Substitutions in a minibinder against a bacterial NlpC/P60 domain-containing protein

The starting design was a 63-residue helical minibinder that rested its second and third helices against a bacterial NlpC/P60 domain-containing protein.

Target sequence: MIRVIPQRDGRFLLEPLKPKKPANSVSRPTSQLDNRKDQPSSGQGYNKFEPWNFSELIMDRARGYCGARYSRGSSLAFSSATDCSGFVQYIYQGFKMDLPRSSAEQAQVGRVVTQSMDFSKMLPGDLLFFRRGGRHVGHAGIYLGEGKMIHASNHRNGVTITDLREPYYQGTFVVAKRVFEVKYGK

Starting binder sequence: QSIEELLKEIVKEAAPKISSPTDLVKYALKEIKKLGNKELEEQVYSKVYYLFKIFAEEKEKQQ

Co-folded model of the target and the binder:
Amino acid sequence: MIRVIPQRDGRFLLEPLKPKKPANSVSRPTSQLDNRKDQPSSGQGYNKFEPWNFSELIMDRARGYCGARYSRGSSLAFSSATDCSGFVQYIYQGFKMDLPRSSAEQAQVGRVVTQSMDFSKMLPGDLLFFRRGGRHVGHAGIYLGEGKMIHASNHRNGVTITDLREPYYQGTFVVAKRVFEVKYGK
Amino acid sequence: QSIEELLKEIVKEAAPKISSPTDLVKYALKEIKKLGNKELEEQVYSKVYYLFKIFAEEKEKQQ
């Protein structure tokens, strides 16, 4: 399901664009209609702004913070440094998506994408959660696609892009979560 | 001048040459960066839904 992000005092509803016709749209003979109107019309109800195009905006924002310092308990909302869950929260808050502060709480939000490191099920923008020295979630990042994650890693690396094929992330992975869907025409 | 008025002017110029909502946001960021104000850049992200709305309106108007 695609969902429009929340209430403001104005609705957030994209007015219909004139989309490209679906690849299989037929040229209908206009003469078959008794009531001859060239309505550019209701085919727009299936306007395919691809939902993952919005994920590209999330990724672009996140990449803009590569190199930010890591500091436990910090957030880019209030300082020049961030921790793992503070980074995730800050990136999503820019799009009015308020996530919880801790990675353990963030792991409870949205729908489960996968509980194994199966990249074929993940989409860019998905949240990825890992154990860190315990049995519960202690680390979080944002999936970039192609087996890569952006996250506030540690003091040495700060906000960086990591290859998820590394054994540590394979061995500590808990769950991937999807916290947004885009809904057009509503 | 408000960010919303800036974005309307940007969209008016962008609409004839840009068809992708993602490319619109990238274009707006590039134009806003010329102003040298980081806070305005962040507002582009917080106003992304407004950007989509006014882009659709401008496309309809210019068709």

On the binder's second helix, P21 touched target F49, T22 and V25 lay against target L57, and K26 formed salt bridges with target E56 and D60. On the third, E42 paired with target R61 and Y65, Y45 and V48 met target F95, and Y49 leaned on target F54. All structures and binding changes described here were computed, and none was measured in a laboratory. Each design was made from the best one so far, the incumbent, and compared with it. Substitutions always refer to the binder.

The first design carried T22V, and computed binding went up. On the second helix, threonine had hydrogen-bonded to the backbone of target N53 and touched E56 and L57. Valine gave up that bond but lay against N53 and L57 in a shifted pose. Trading a hydroxyl for a methyl group probably suited the leucine's nonpolar surface. This design became the incumbent.

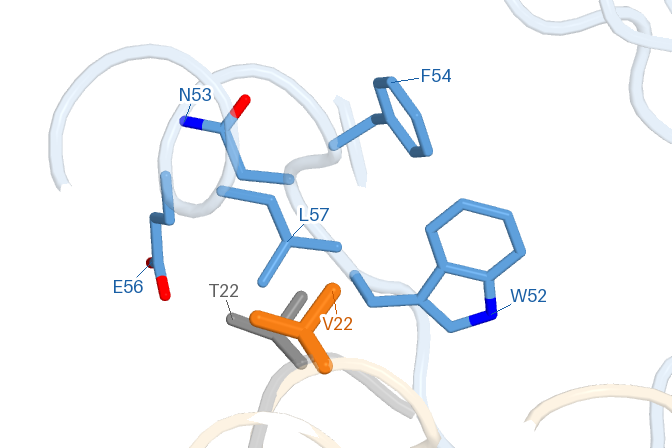
T22V near target W52, N53, F54, E56 and L57, with the old binder laid onto the new pose, the old side chain gray, the new one orange and target residues blue. Throughout, dashed lines are the polar contacts of just the one model drawn; the text counts only contacts that most of the models share.

V25D, one turn further along, was computed to be highly unfavorable. Valine had rested on target L57, whereas the aspartate variant could not be placed on the target with confidence. Burying a charge against a leucine is costly, which was the likely cause. V25 stayed.

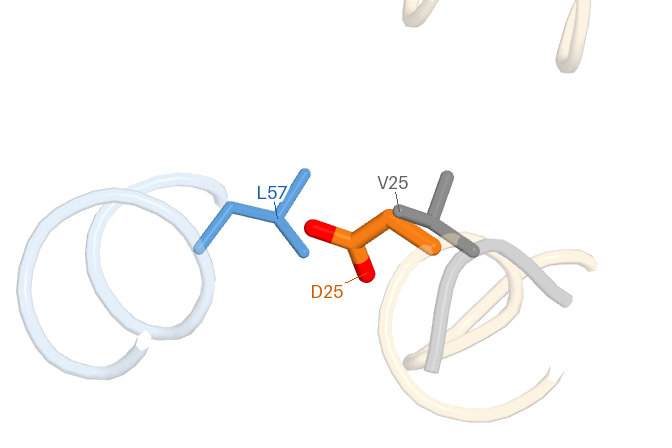
V25D beside target L57, with the variant laid onto the earlier design's pose.

With S46A, on the third helix, computed binding was essentially unchanged. Serine had only grazed target G94, and alanine brushed G94 and K96 as the pose moved. The hydroxyl seemed to contribute little at this edge, and the incumbent stood.

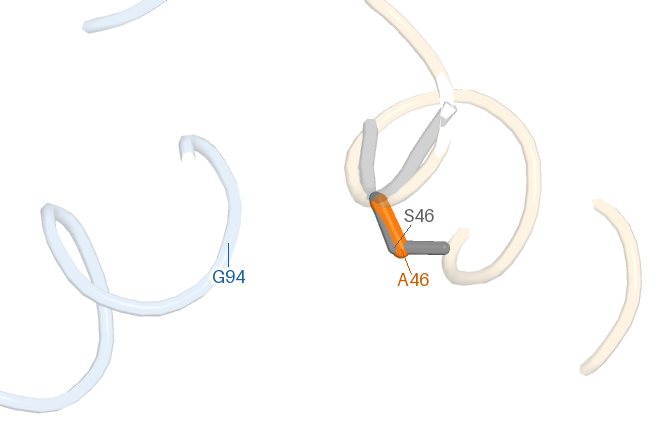
S46A near target G94, with the old binder laid onto the new pose.

E42T sent computed binding sharply down. In the incumbent, this third-helix glutamate made a salt bridge with target R61 and hydrogen bonds to Y65 and Y90. With threonine, no reliable complex was predicted. A short, neutral side chain presumably offered neither the reach nor the charge for that polar cluster, and E42 was kept.

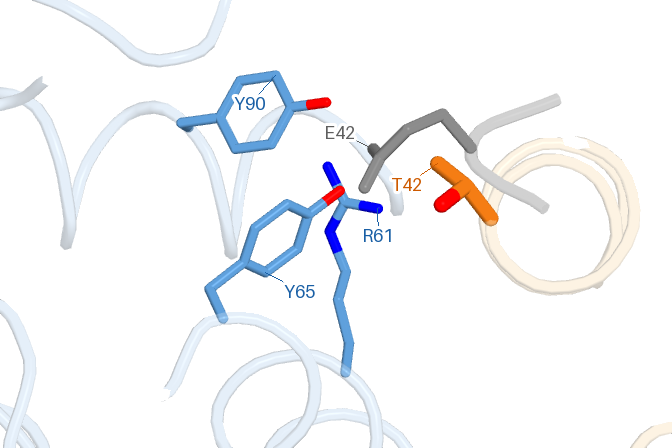
E42T with target R61, Y65 and Y90.

Y45F/Y49F removed the hydroxyls from two third-helix tyrosines and was expected to hurt binding. The ring at 45 went from touching target R61 and F95 to touching D60 and R61. At 49, phenylalanine stayed against target I2, V4, F95 and K96, but lost the tyrosine's contact with F54 and its hydrogen bond to the F95 backbone. That bond was a plausible cost, though the pair could not assign blame. Neither change was adopted.

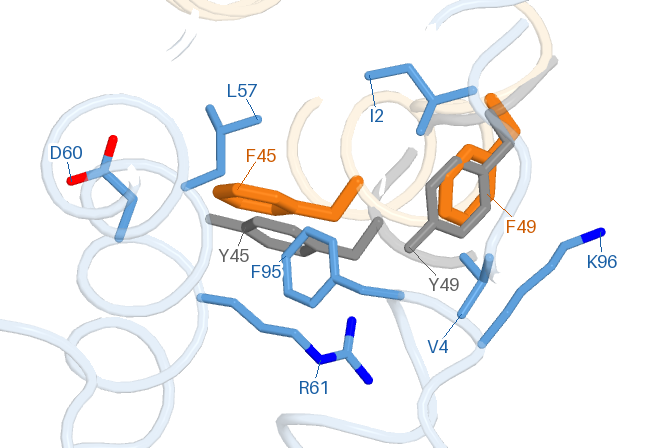
Y45F/Y49F among target I2, V4, L57, D60, R61, F95 and K96.

The next design, K26Y/V48I, was predicted to be very harmful. K26 had formed a salt bridge with target E56, and V48, on the third helix, had nestled against target L57 and F95. The variant had no dependable placement. The lost charge, crowding by the larger isoleucine, or both could have been responsible, and the pair was dropped.

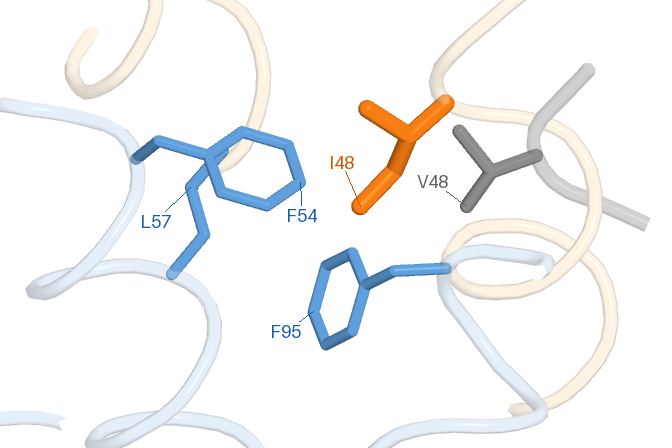
V48I with target F54, L57 and F95.

K33R/Y49F left computed binding about where it was. On the second helix, K33 had lacked a steady partner, while arginine formed a salt bridge with target D60. Binder Y45 also gained a hydrogen bond to D60. Phenylalanine at 49 kept target I2, V4, F54 and K96 but lost F95, including the backbone bond. A gain and a loss may have cancelled, and the incumbent remained.

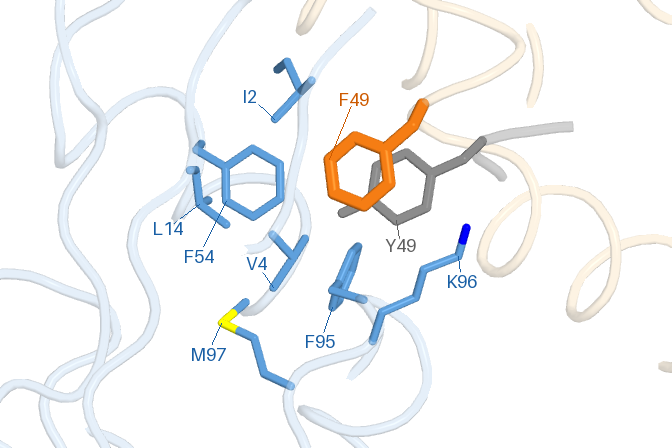
Y49F among target I2, V4, L14, F54, F95, K96 and M97.

S20N/Y45F was computed to be favorable. In the loop before the second helix, serine had made no lasting contact, but asparagine hydrogen-bonded to the backbone of target P51 and touched W52. The ring at 45 again exchanged target F95 for D60 while staying on R61. The longer amide may have helped secure the loop, although neither substitution was tested alone. Both entered the incumbent.

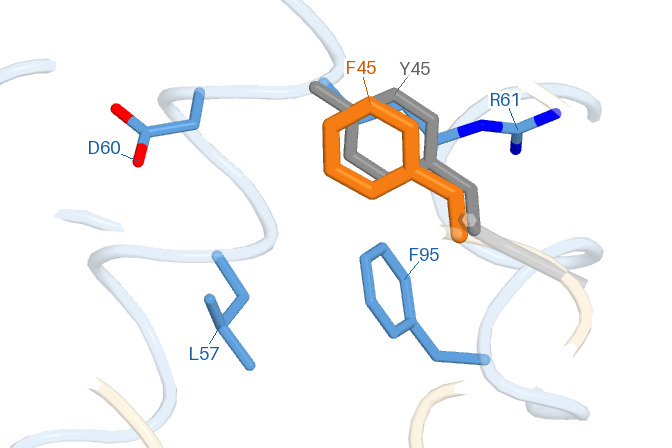
Y45F with target L57, D60, R61 and F95.

When Y49F was made by itself, computed binding went down. The ring still met target I2, V4, F95 and K96, but its F95 backbone bond and F54 contact disappeared, and binder V48 came away from target L57. In this setting the hydroxyl apparently helped hold the third helix in place, so the tyrosine stayed.

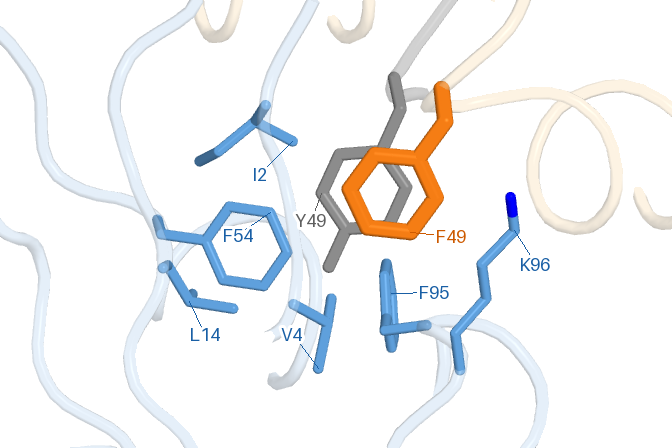
Y49F among target I2, V4, L14, F54, F95 and K96.

On its own, K33R was predicted to be helpful. Arginine again formed the salt bridge with target D60 that lysine had not sustained, probably because its broad guanidinium group reaches and pairs with a carboxylate more readily. This supported the idea of cancelling effects in K33R/Y49F, and R33 was carried forward.

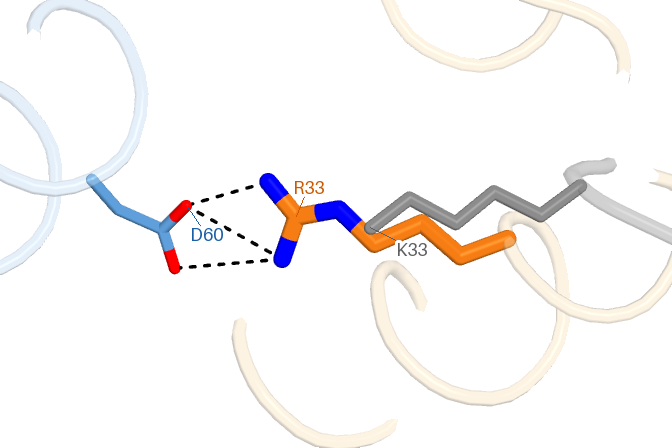
K33R with target D60.

Q62L, in the binder's C-terminal tail, was predicted to be harmless but brought no gain. Neither glutamine nor leucine made steady contact with the target, so the added hydrophobic surface had no evident partner. It was not kept.

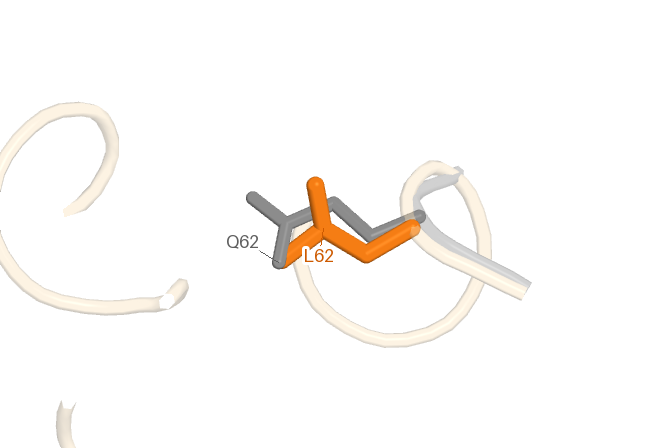
Q62L with the old binder laid onto the new pose and no target residue near enough to draw.

For P21I/F52W, computed binding fell steeply. P21, at the start of the second helix, had sat against target F49 and W52, and F52, on the third, against target I2, F54 and L57. The variant yielded no trustworthy arrangement. Losing proline's rigidity or forcing in a bulkier ring might each have spoiled the fit, but the effects were not separated. Both original residues remained.

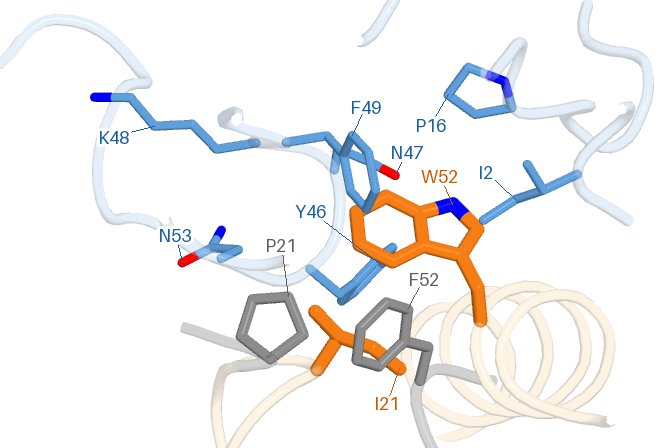
P21I/F52W with target I2, P16, Y46, N47, K48, F49 and N53.

V25A was computed to be roughly neutral. Alanine still touched target L57, although binder V48 lost its contact with that leucine. Set beside V25D, this suggested that position 25 tolerated a smaller nonpolar group far better than a negative charge. The incumbent kept its valine.

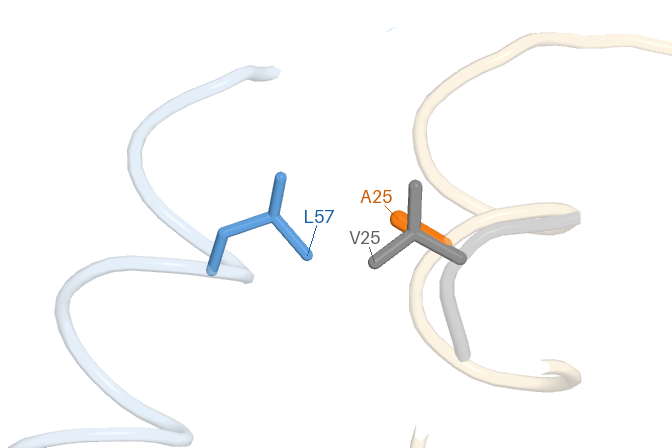
V25A beside target L57.

Y49F/K53A was expected to help. The ring at 49 left target V4, F95 and K96 and settled against I2, L14, P16 and F54. Further along the third helix, K53 had touched target M1, whereas A53 hydrogen-bonded through its backbone to target Y46. Binder P21 also gained target Y46, V48 gained F54, and N20 regained its bond to P51, while F52 lost L57. Since Y49F alone had been unfavorable, removing the long lysine may have let phenylalanine reach a different, nonpolar site. K53A was never tested alone, and the pair went into the incumbent together.

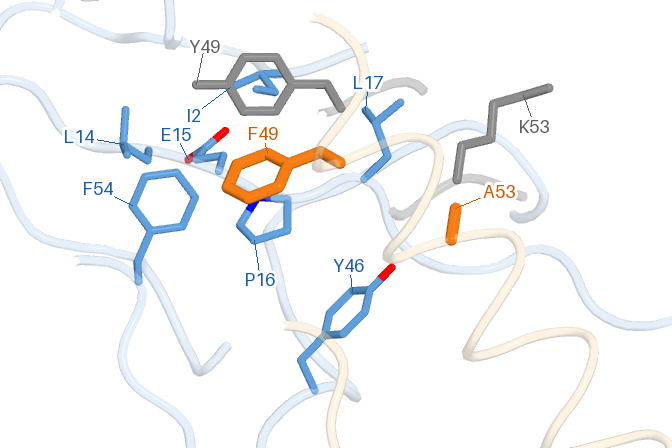
Y49F/K53A among target I2, L14, E15, P16, L17, Y46 and F54.

S19N, in the loop before the second helix, made no appreciable difference to computed binding. Both residues touched target E50 and bonded to it backbone to backbone, which requires no particular side chain. Target P19 merely switched partners from binder A56 to A53. The serine was retained.

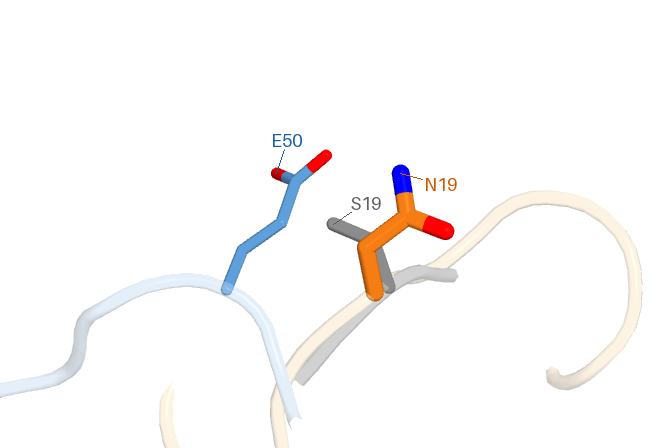
S19N beside target E50.

The best design overall thus carried S20N/T22V/K33R/Y45F/Y49F/K53A. Its interface was modelled with confidence, and its predicted binding was far better than that of the starting design.

Final binder sequence: QSIEELLKEIVKEAAPKISNPVDLVKYALKEIRKLGNKELEEQVFSKVFYLFAIFAEEKEKQQ

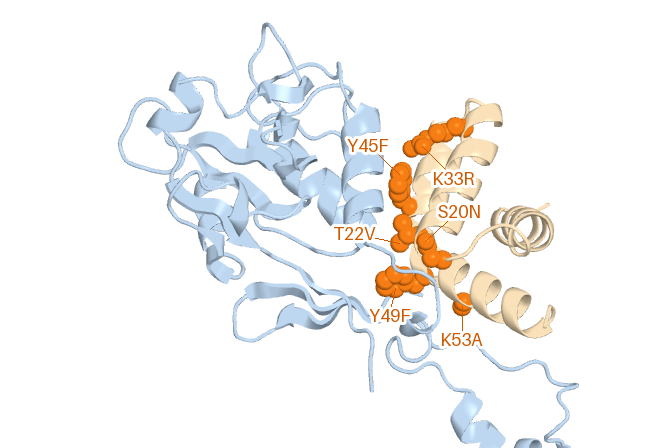
The whole final complex, with the target pale blue, the binder pale orange and side chains that differ from the start shown as orange spheres.

For this target, the predictions favored a nonpolar center bordered by matched charges. Binder V22, V25 and V48 covered target L57, with alanine tolerated at 25, and a ring at 45 lay on target R61 and F95. Binder P21 and F52 met target Y46 and W52, beside a loop where N20 bonded to the target backbone. At the border, the predictions favored glutamate at 42 for target R61 and Y65 and arginine at 33 for target D60, with K26 retained opposite target E56.

Position 49 needed its context considered: tyrosine was preferred while K53 was present, but phenylalanine with A53 did better still. The changes to avoid, on these predictions, were a negative charge at 25, a short neutral residue at 42, and the bulkier pairs K26Y/V48I and P21I/F52W. The substitutions tried at 19, 46 and 62 offered no computed gain.